The target is a glutaredoxin domain-containing protein from Suillineae, possibly a single domain of it.

Target sequence: MDSKQIQEFVDNSLKDNGLVVFIRTSPSCYFCQQALRFLRQYPELHGKSIDLSETGEQQAIISYLGSLPGSAPTFPRVFANKELIGGYSDLESLGVSGIKAIIQKV

Starting minibinder: SEGEALRLWDEVMRLKRRGELERARRVARRFLAAVRRILRRRAGRLSRAGETKLRALRSMAGDLDHALRHSVPAAFELVEPMRPYIEAILAER

Structure prediction before any mutation:
Amino acid sequence: MDSKQIQEFVDNSLKDNGLVVFIRTSPSCYFCQQALRFLRQYPELHGKSIDLSETGEQQAIISYLGSLPGSAPTFPRVFANKELIGGYSDLESLGVSGIKAIIQKV
Amino acid sequence: SEGEALRLWDEVMRLKRRGELERARRVARRFLAAVRRILRRRAGRLSRAGETKLRALRSMAGDLDHALRHSVPAAFELVEPMRPYIEAILAER
Repeated sequence: MDSKQIQEFVDNSLKDNGLVVFIRTSPSCYFCQQALRFLRQYPELHGKSIDLSETGEQQAIISYLGSLPGSAPTFPRVFANKELIGGYSDLESLGVSGIKAIIQKV
Repeated sequence: SEGEALRLWDEVMRLKRRGELERARRVARRFLAAVRRILRRRAGRLSRAGETKLRALRSMAGDLDHALRHSVPAAFELVEPMRPYIEAILAER
């Protein structure tokens, strides 16, 4: 994929889903596993996980995500209502109620 | 002083390279405390670019806190990338 296609992939994922979690599983990622567990515990959030290790475009997507304001160089990277909210600790801190509030904001 | 965070970062990485992981974890807790002091003192006092770095640093600090509390071996992978964010924030003086 070229850089425009990478942007469109990410932007469409954020447009189509209220909660998106970008993860990597190769190499293993402790906090990615914690985020996946969170999504499984609260299916009412309808969270979408995207495993960059499975895309074949991991570095390109990491580079694009890193250009976004407030991006940390770590995984997972969590977006709610198209906005970067942080990593796993931010997801846990907000909880179900906090995430729902962000997703439902129009 | 805010320079203490960079000194502690060096010490964590040095101990980790030597395989002294329990000592590295103890120093990493002190490092985390120093980072959180920077976060408190600089909040609302930085340029827009500095505030985005502060937000990223705060997120990494939260993950590091969790990793240290749960003895996650990958804690040092969280420490390593924090240095340039700290440097950028301190350079705003």

Every structure and binding effect described here is a computational prediction, not a measurement.

What's the predicted effect of the binder substitutions Ala56Ile and Leu78Phe on binding? Strongly negative. In the starting design, Ala56 on helix 3 rests against the target's Ala72, and Leu78 on helix 4 against its Phe31. With both enlarged, no reliable complex emerges. Crowding is plausible, but either substitution could be responsible.

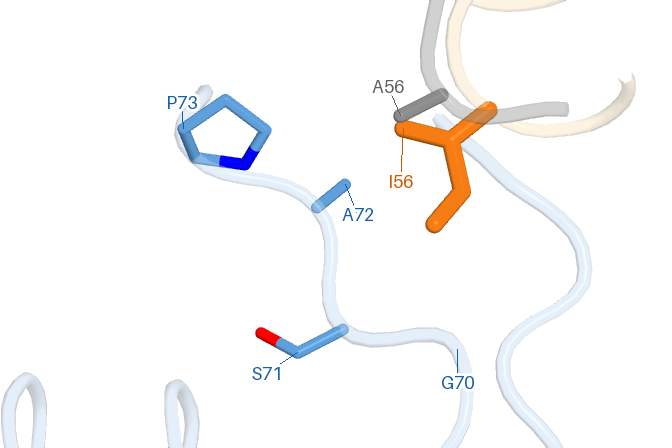
Ala56Ile beside the target's Ser71, Ala72 and Pro73, with the old side chain gray, the new one orange and target residues blue. Each close-up shows one of several predicted models, with close polar atoms joined by dashes; a bond that most other predictions lack is treated as absent in the text.

How is modelled binding affected by Thr52Asn and Gly62Ala? Positively. On helix 3, Asn52 keeps threonine's contact with the target's Pro69. Gly62 only grazes the target's Ser89, whereas Ala62 hydrogen-bonds to it through the binder's backbone. The binder's Arg55 gains contact with the target's Gly70, though its Pro81 leaves the target's Pro73. Alanine may steady the helix, but the credit cannot be divided. Both substitutions carry forward in what is now the current lead.

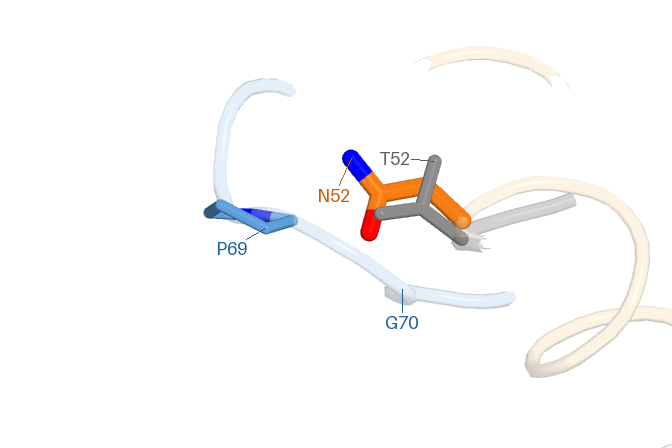
Thr52Asn beside the target's Pro69 and Gly70.

Is the Met60Val and Asp63Glu variant expected to outperform the current lead? No, it falls far short, with no dependable binding geometry. In the lead's helix 3, Met60 lies across the target's Ala72, Pro73 and Thr74, while Asp63 touches its Phe31 and hydrogen-bonds to its Ser89, backbone included. Valine may lack the reach, and glutamate may carry the same charge too far out.

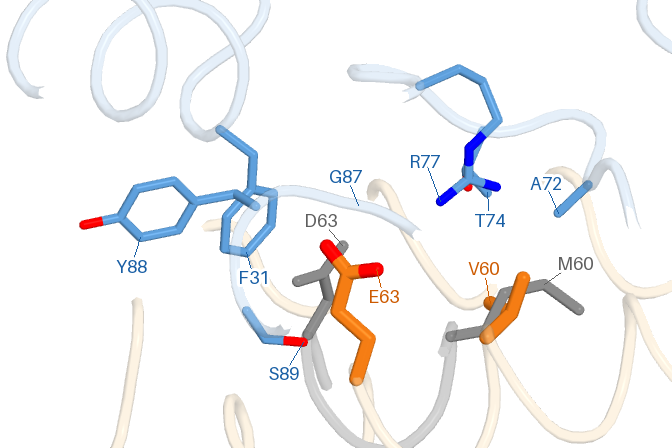
Asp63Glu and Met60Val near the target's Phe31, Ala72, Thr74 and Ser89.

What do Ala62Ile and Ala74Glu do to predicted binding? They weaken it greatly. Ile62 leans on the target's Ser89 without alanine's backbone hydrogen bond. On helix 4, where Ala74 has no steady partner, Glu74 bonds to the target's Tyr30 backbone, and the binder's Glu77 gains a salt bridge to the target's Arg24. However, the binder's Arg55 and Ser59 lose their hydrogen bonds to the target's Leu84 and Gly87 backbones, and Met60 leaves the target's Pro73. The new contacts seemingly cannot repay those losses.

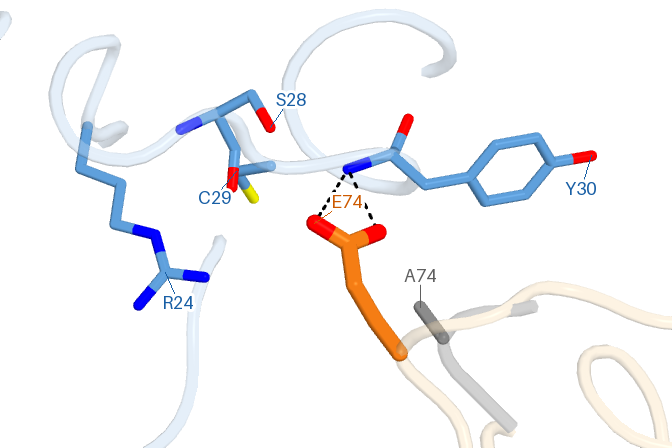
Ala74Glu near the target's Arg24 and Tyr30.

How does computed binding respond to Arg55Lys and Leu78Phe? Negatively. Lys55, on helix 3, retains arginine's contact with the target's Gly70 and its bond to the Leu84 backbone, and also packs against Leu84. Phe78 adds the target's Thr74 to its Phe31 contact. Yet the binder's Asp63 loses the target's Phe31, and its His66 loses both packing and a hydrogen bond with the target's Tyr30, which may explain the decline.

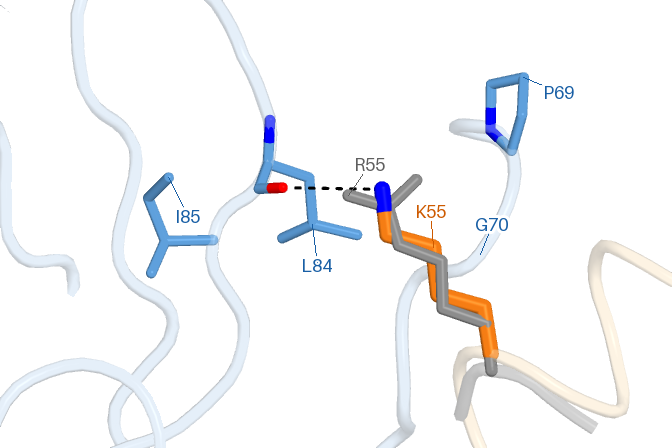
Arg55Lys beside the target's Gly70 and Leu84.

Does the Asn52Asp and Ala56Leu variant beat the current lead in predicted binding? No, it does far worse, and cannot be placed reliably on the target. Aspartate brings a charge to the contact with the target's Pro69, while leucine adds bulk where alanine meets its Ala72. Either could be a poor match for this uncharged loop.

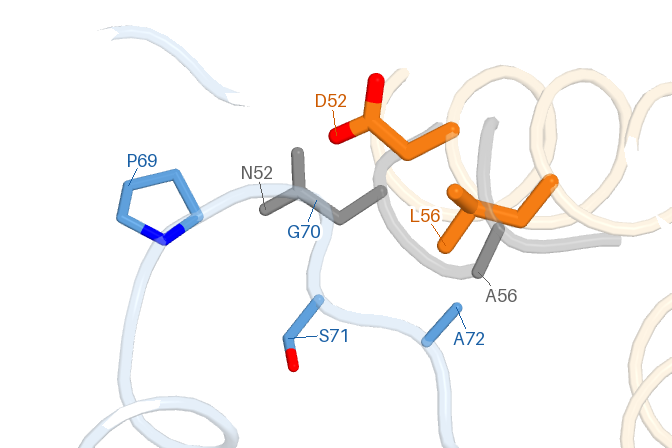
Ala56Leu and Asn52Asp by the target's loop from Pro69 to Ala72.

What's the modelled effect of Met60Gln and Ala62Leu on binding? Very negative. Gln60 keeps the target's Ala72 but gives up its Pro73 and Thr74, suggesting that a polar amide suits this patch less than methionine does. Leu62 merely brushes the target's Ser89 and Asp90, without the backbone bond. The target's Tyr30 also trades packing partners, from the binder's His66 and Val72 to its Ser71 and Ala74.

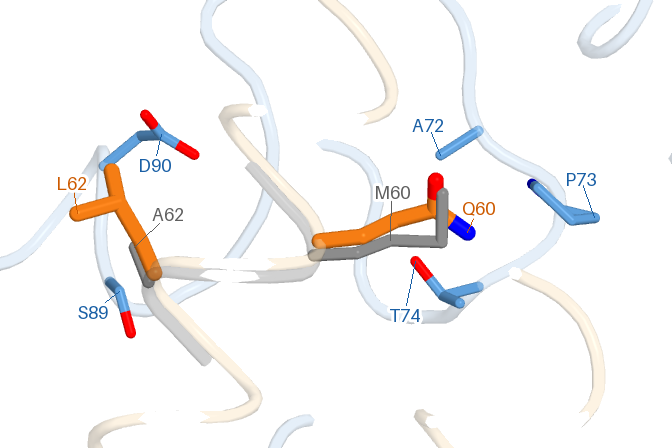
Met60Gln and Ala62Leu near the target's Ala72, Pro73, Thr74, Ser89 and Asp90.

How is predicted binding affected by Arg55Tyr and Ala67Val? Very badly. Tyr55 preserves arginine's contacts, and adds packing on the target's Leu84 and a hydrogen bond to its Ile85 backbone. Val67, on helix 3, touches the target's Phe31 just as alanine does. These contacts do not explain the drop.

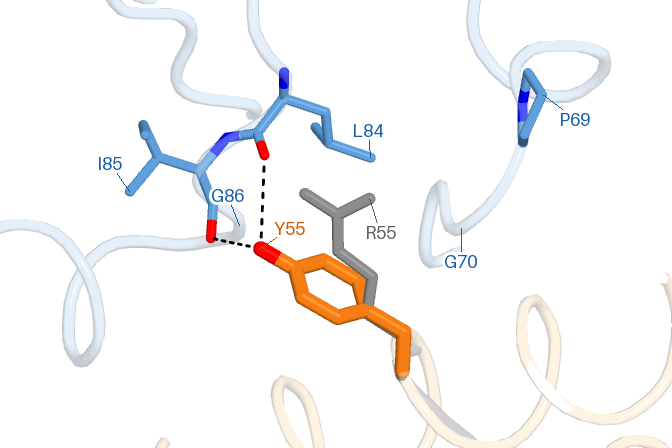
Arg55Tyr beside the target's Gly70, Leu84 and Ile85.

Should the Asp63Glu and Val72Leu variant outperform the current lead, according to the predictions? No, it trails by a wide margin and yields no trustworthy complex. Each side chain grows by one carbon: Asp63 at its bonds to the target's Ser89, and the binder's loop residue Val72 against the target's Tyr30. A second collapse involving Glu63 casts suspicion on it without isolating it.

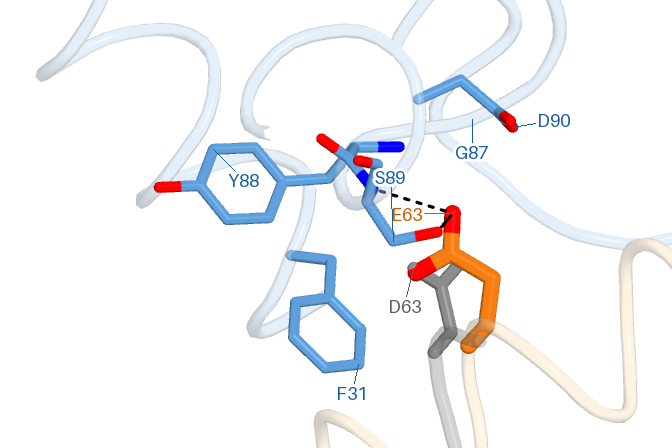
Asp63Glu near the target's Phe31 and Ser89.

What's the computed effect of Asn52Tyr and Ala56Met on binding? Sharply negative. Tyr52 shifts from the target's Pro69 to its Gly70, and Met56 from its Ala72 to Gly70 and Leu84. The binder's Pro81 and Tyr85 gain contacts, but Arg55 loses the target's Gly70, Met60 its Ala72, and Ala62 the bond to its Ser89. The added bulk appears to unseat helix 3.

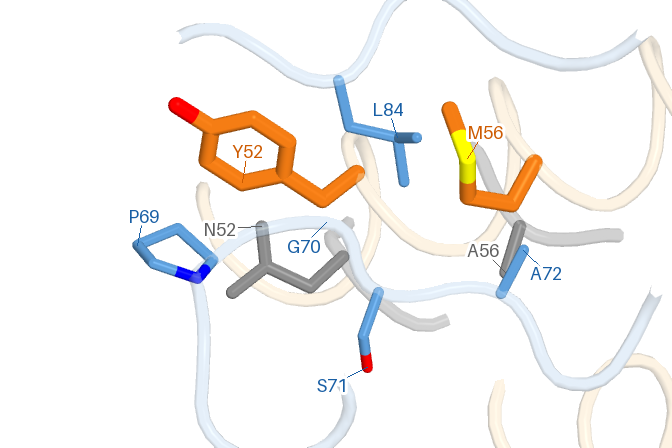
Ala56Met and Asn52Tyr near the target's Pro69, Gly70, Ala72 and Leu84.

How do Asn52Leu and Ala56Tyr affect expected binding? They harm it severely, leaving no credible bound arrangement. Leucine replaces the amide facing the target's Pro69, and a large ring replaces the methyl group facing its Ala72. Every enlargement of Ala56 so far accompanies a steep fall, which suggests a tight space.

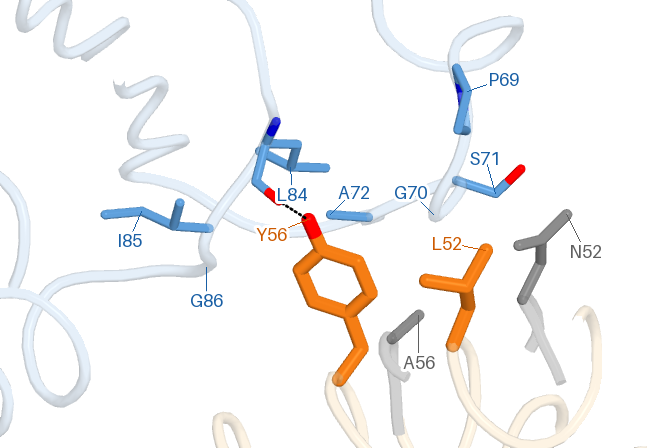
Ala56Tyr and Asn52Leu near the target's Pro69, Gly70, Ala72 and Leu84.

Is the Ser59Ala and Tyr85Trp variant predicted to surpass the current lead? No, it greatly underperforms, and its position on the target is uncertain. Alanine lacks the hydroxyl with which Ser59, on helix 3, can bond to the target's Gly87 backbone and Asp90. Tryptophan enlarges the helix 4 ring resting on the target's Pro73. Lost bonds, poor fit or both could be the cause.

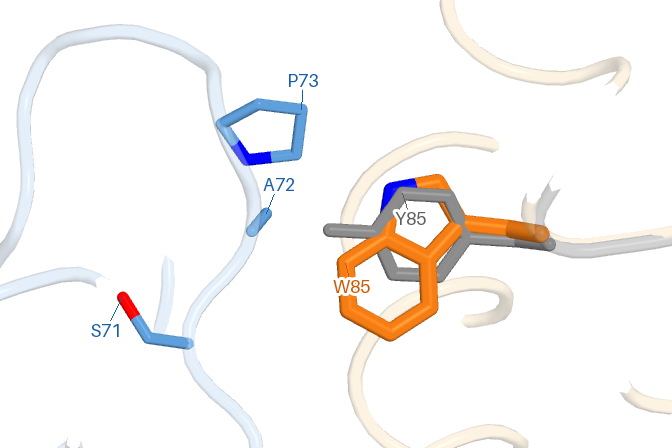
Tyr85Trp, overlaid on the earlier design's pose, near the target's Ser71, Ala72 and Pro73.

What's the predicted effect of Ala62Lys and Ala67Arg on binding? Heavily negative, and no convincing complex forms. Two alanines, one at the target's Ser89 and one against its Phe31, become long, positively charged residues. Such close approaches probably leave little room for them.

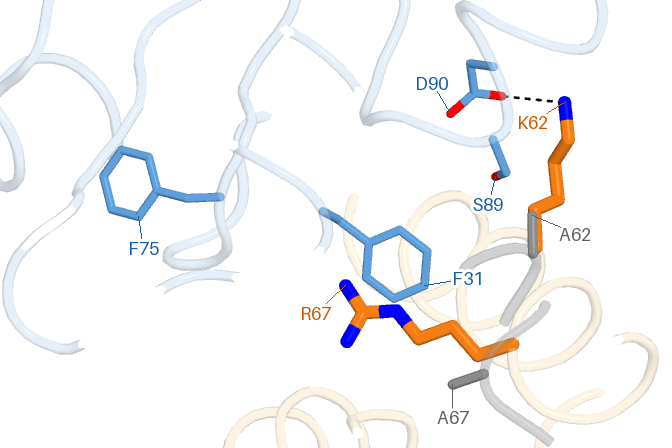
Ala62Lys and Ala67Arg near the target's Phe31, Ser89 and Asp90.

How is modelled binding affected by Trp9Arg and Ala49Glu? Favorably. Neither position 9 on helix 1 nor position 49 on helix 3 has a steady target contact, before or after. Helix 4 nevertheless engages more fully: the binder's Ala74 meets the target's Phe31, Leu78 its Thr74, and Pro81 its Pro73. The effect is presumably indirect, and the contacts do not reveal how it arises. Both substitutions are kept in the new current lead.

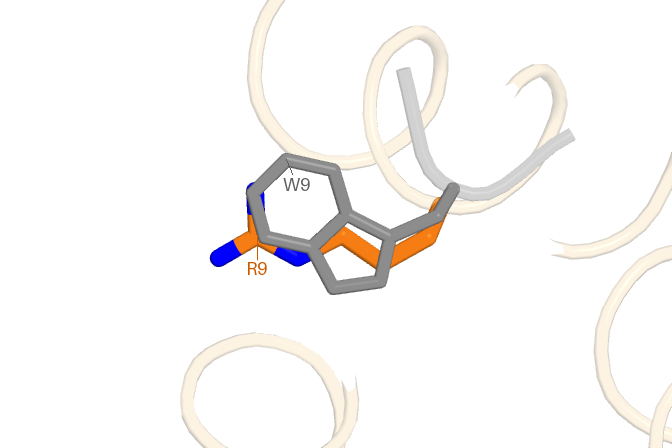
Trp9Arg, with no target residue near enough to be drawn.

Does the Asn52Leu and Pro81Ile variant outperform the current lead at computed binding? No, it underperforms. Leu52 adds the target's Gly70 to its Pro69 contact, while the binder's Arg55 loses Gly70. Ile81, on helix 4, only skims the target's Pro73 and Thr74, where proline sits against Pro73. The binder's Ser71 gains the target's Tyr30, but its Val72 loses that ring and its Ala74 loses the target's Phe31. Looser packing may be the cost.

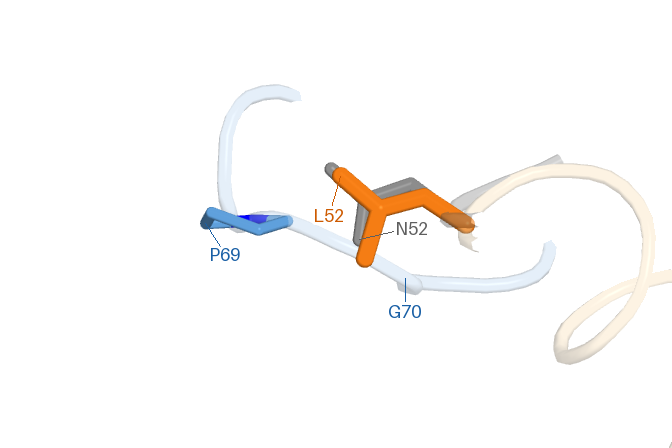
Asn52Leu beside the target's Pro69 and Gly70.

What do Met60Ala and Asp63Glu do to predicted binding? They reduce it drastically, and no reliable complex results. Alanine is probably too short to cover the target's Ala72, Pro73 and Thr74 as methionine does, and glutamate may again misalign the bonds to its Ser89.

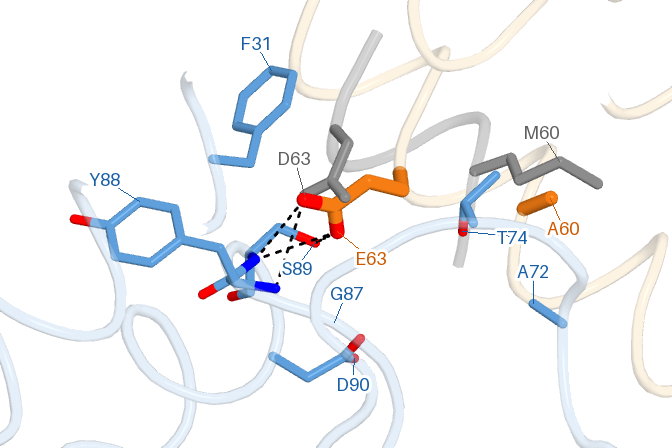
Asp63Glu and Met60Ala near the target's Phe31, Ala72, Thr74 and Ser89.

The best design overall carries Trp9Arg, Ala49Glu, Thr52Asn and Gly62Ala. It is predicted to bind far better than the starting design, with a confidently modelled interface.

Final sequence: SEGEALRLRDEVMRLKRRGELERARRVARRFLAAVRRILRRRAGRLSREGENKLRALRSMAADLDHALRHSVPAAFELVEPMRPYIEAILAER

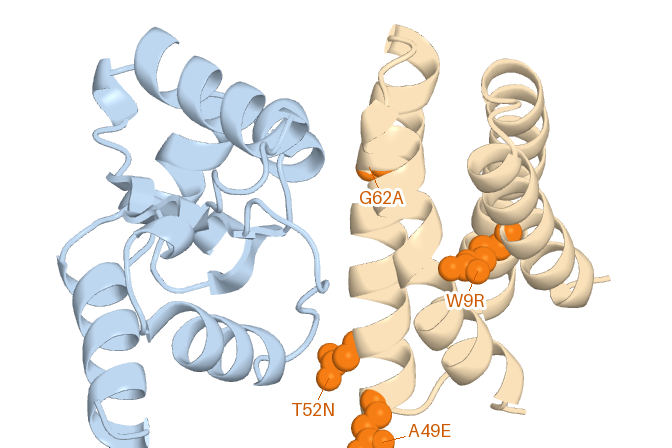
The final complex, with the target pale blue, the binder pale orange and side chains that differ from the start as orange spheres.

What does this target want from a binder? The predictions favor a closely fitted helix 3: compact Asn52 and small Ala56 against the target's Pro69 and Ala72, long, nonpolar Met60 across its Ala72 to Thr74, and alanines at 62 and 67. Hydrogen bonds run from Arg55 to the target's Leu84 backbone, from the short, polar Ser59 to its Gly87 and Asp90, and from Asp63 to its Ser89. The binder's His66, Ala67, Val72, Ala74 and Leu78 cover the target's Tyr30 and Phe31 rings, while its Pro81 and Tyr85 rest on the target's Pro73.

The predictions disfavor anything larger than alanine at binder positions 56, 62 and 67, a shorter or more polar residue at 60, glutamate at 63, and new contacts won at the expense of established ones. Because the substitutions all come in pairs, these preferences for individual positions remain inferences.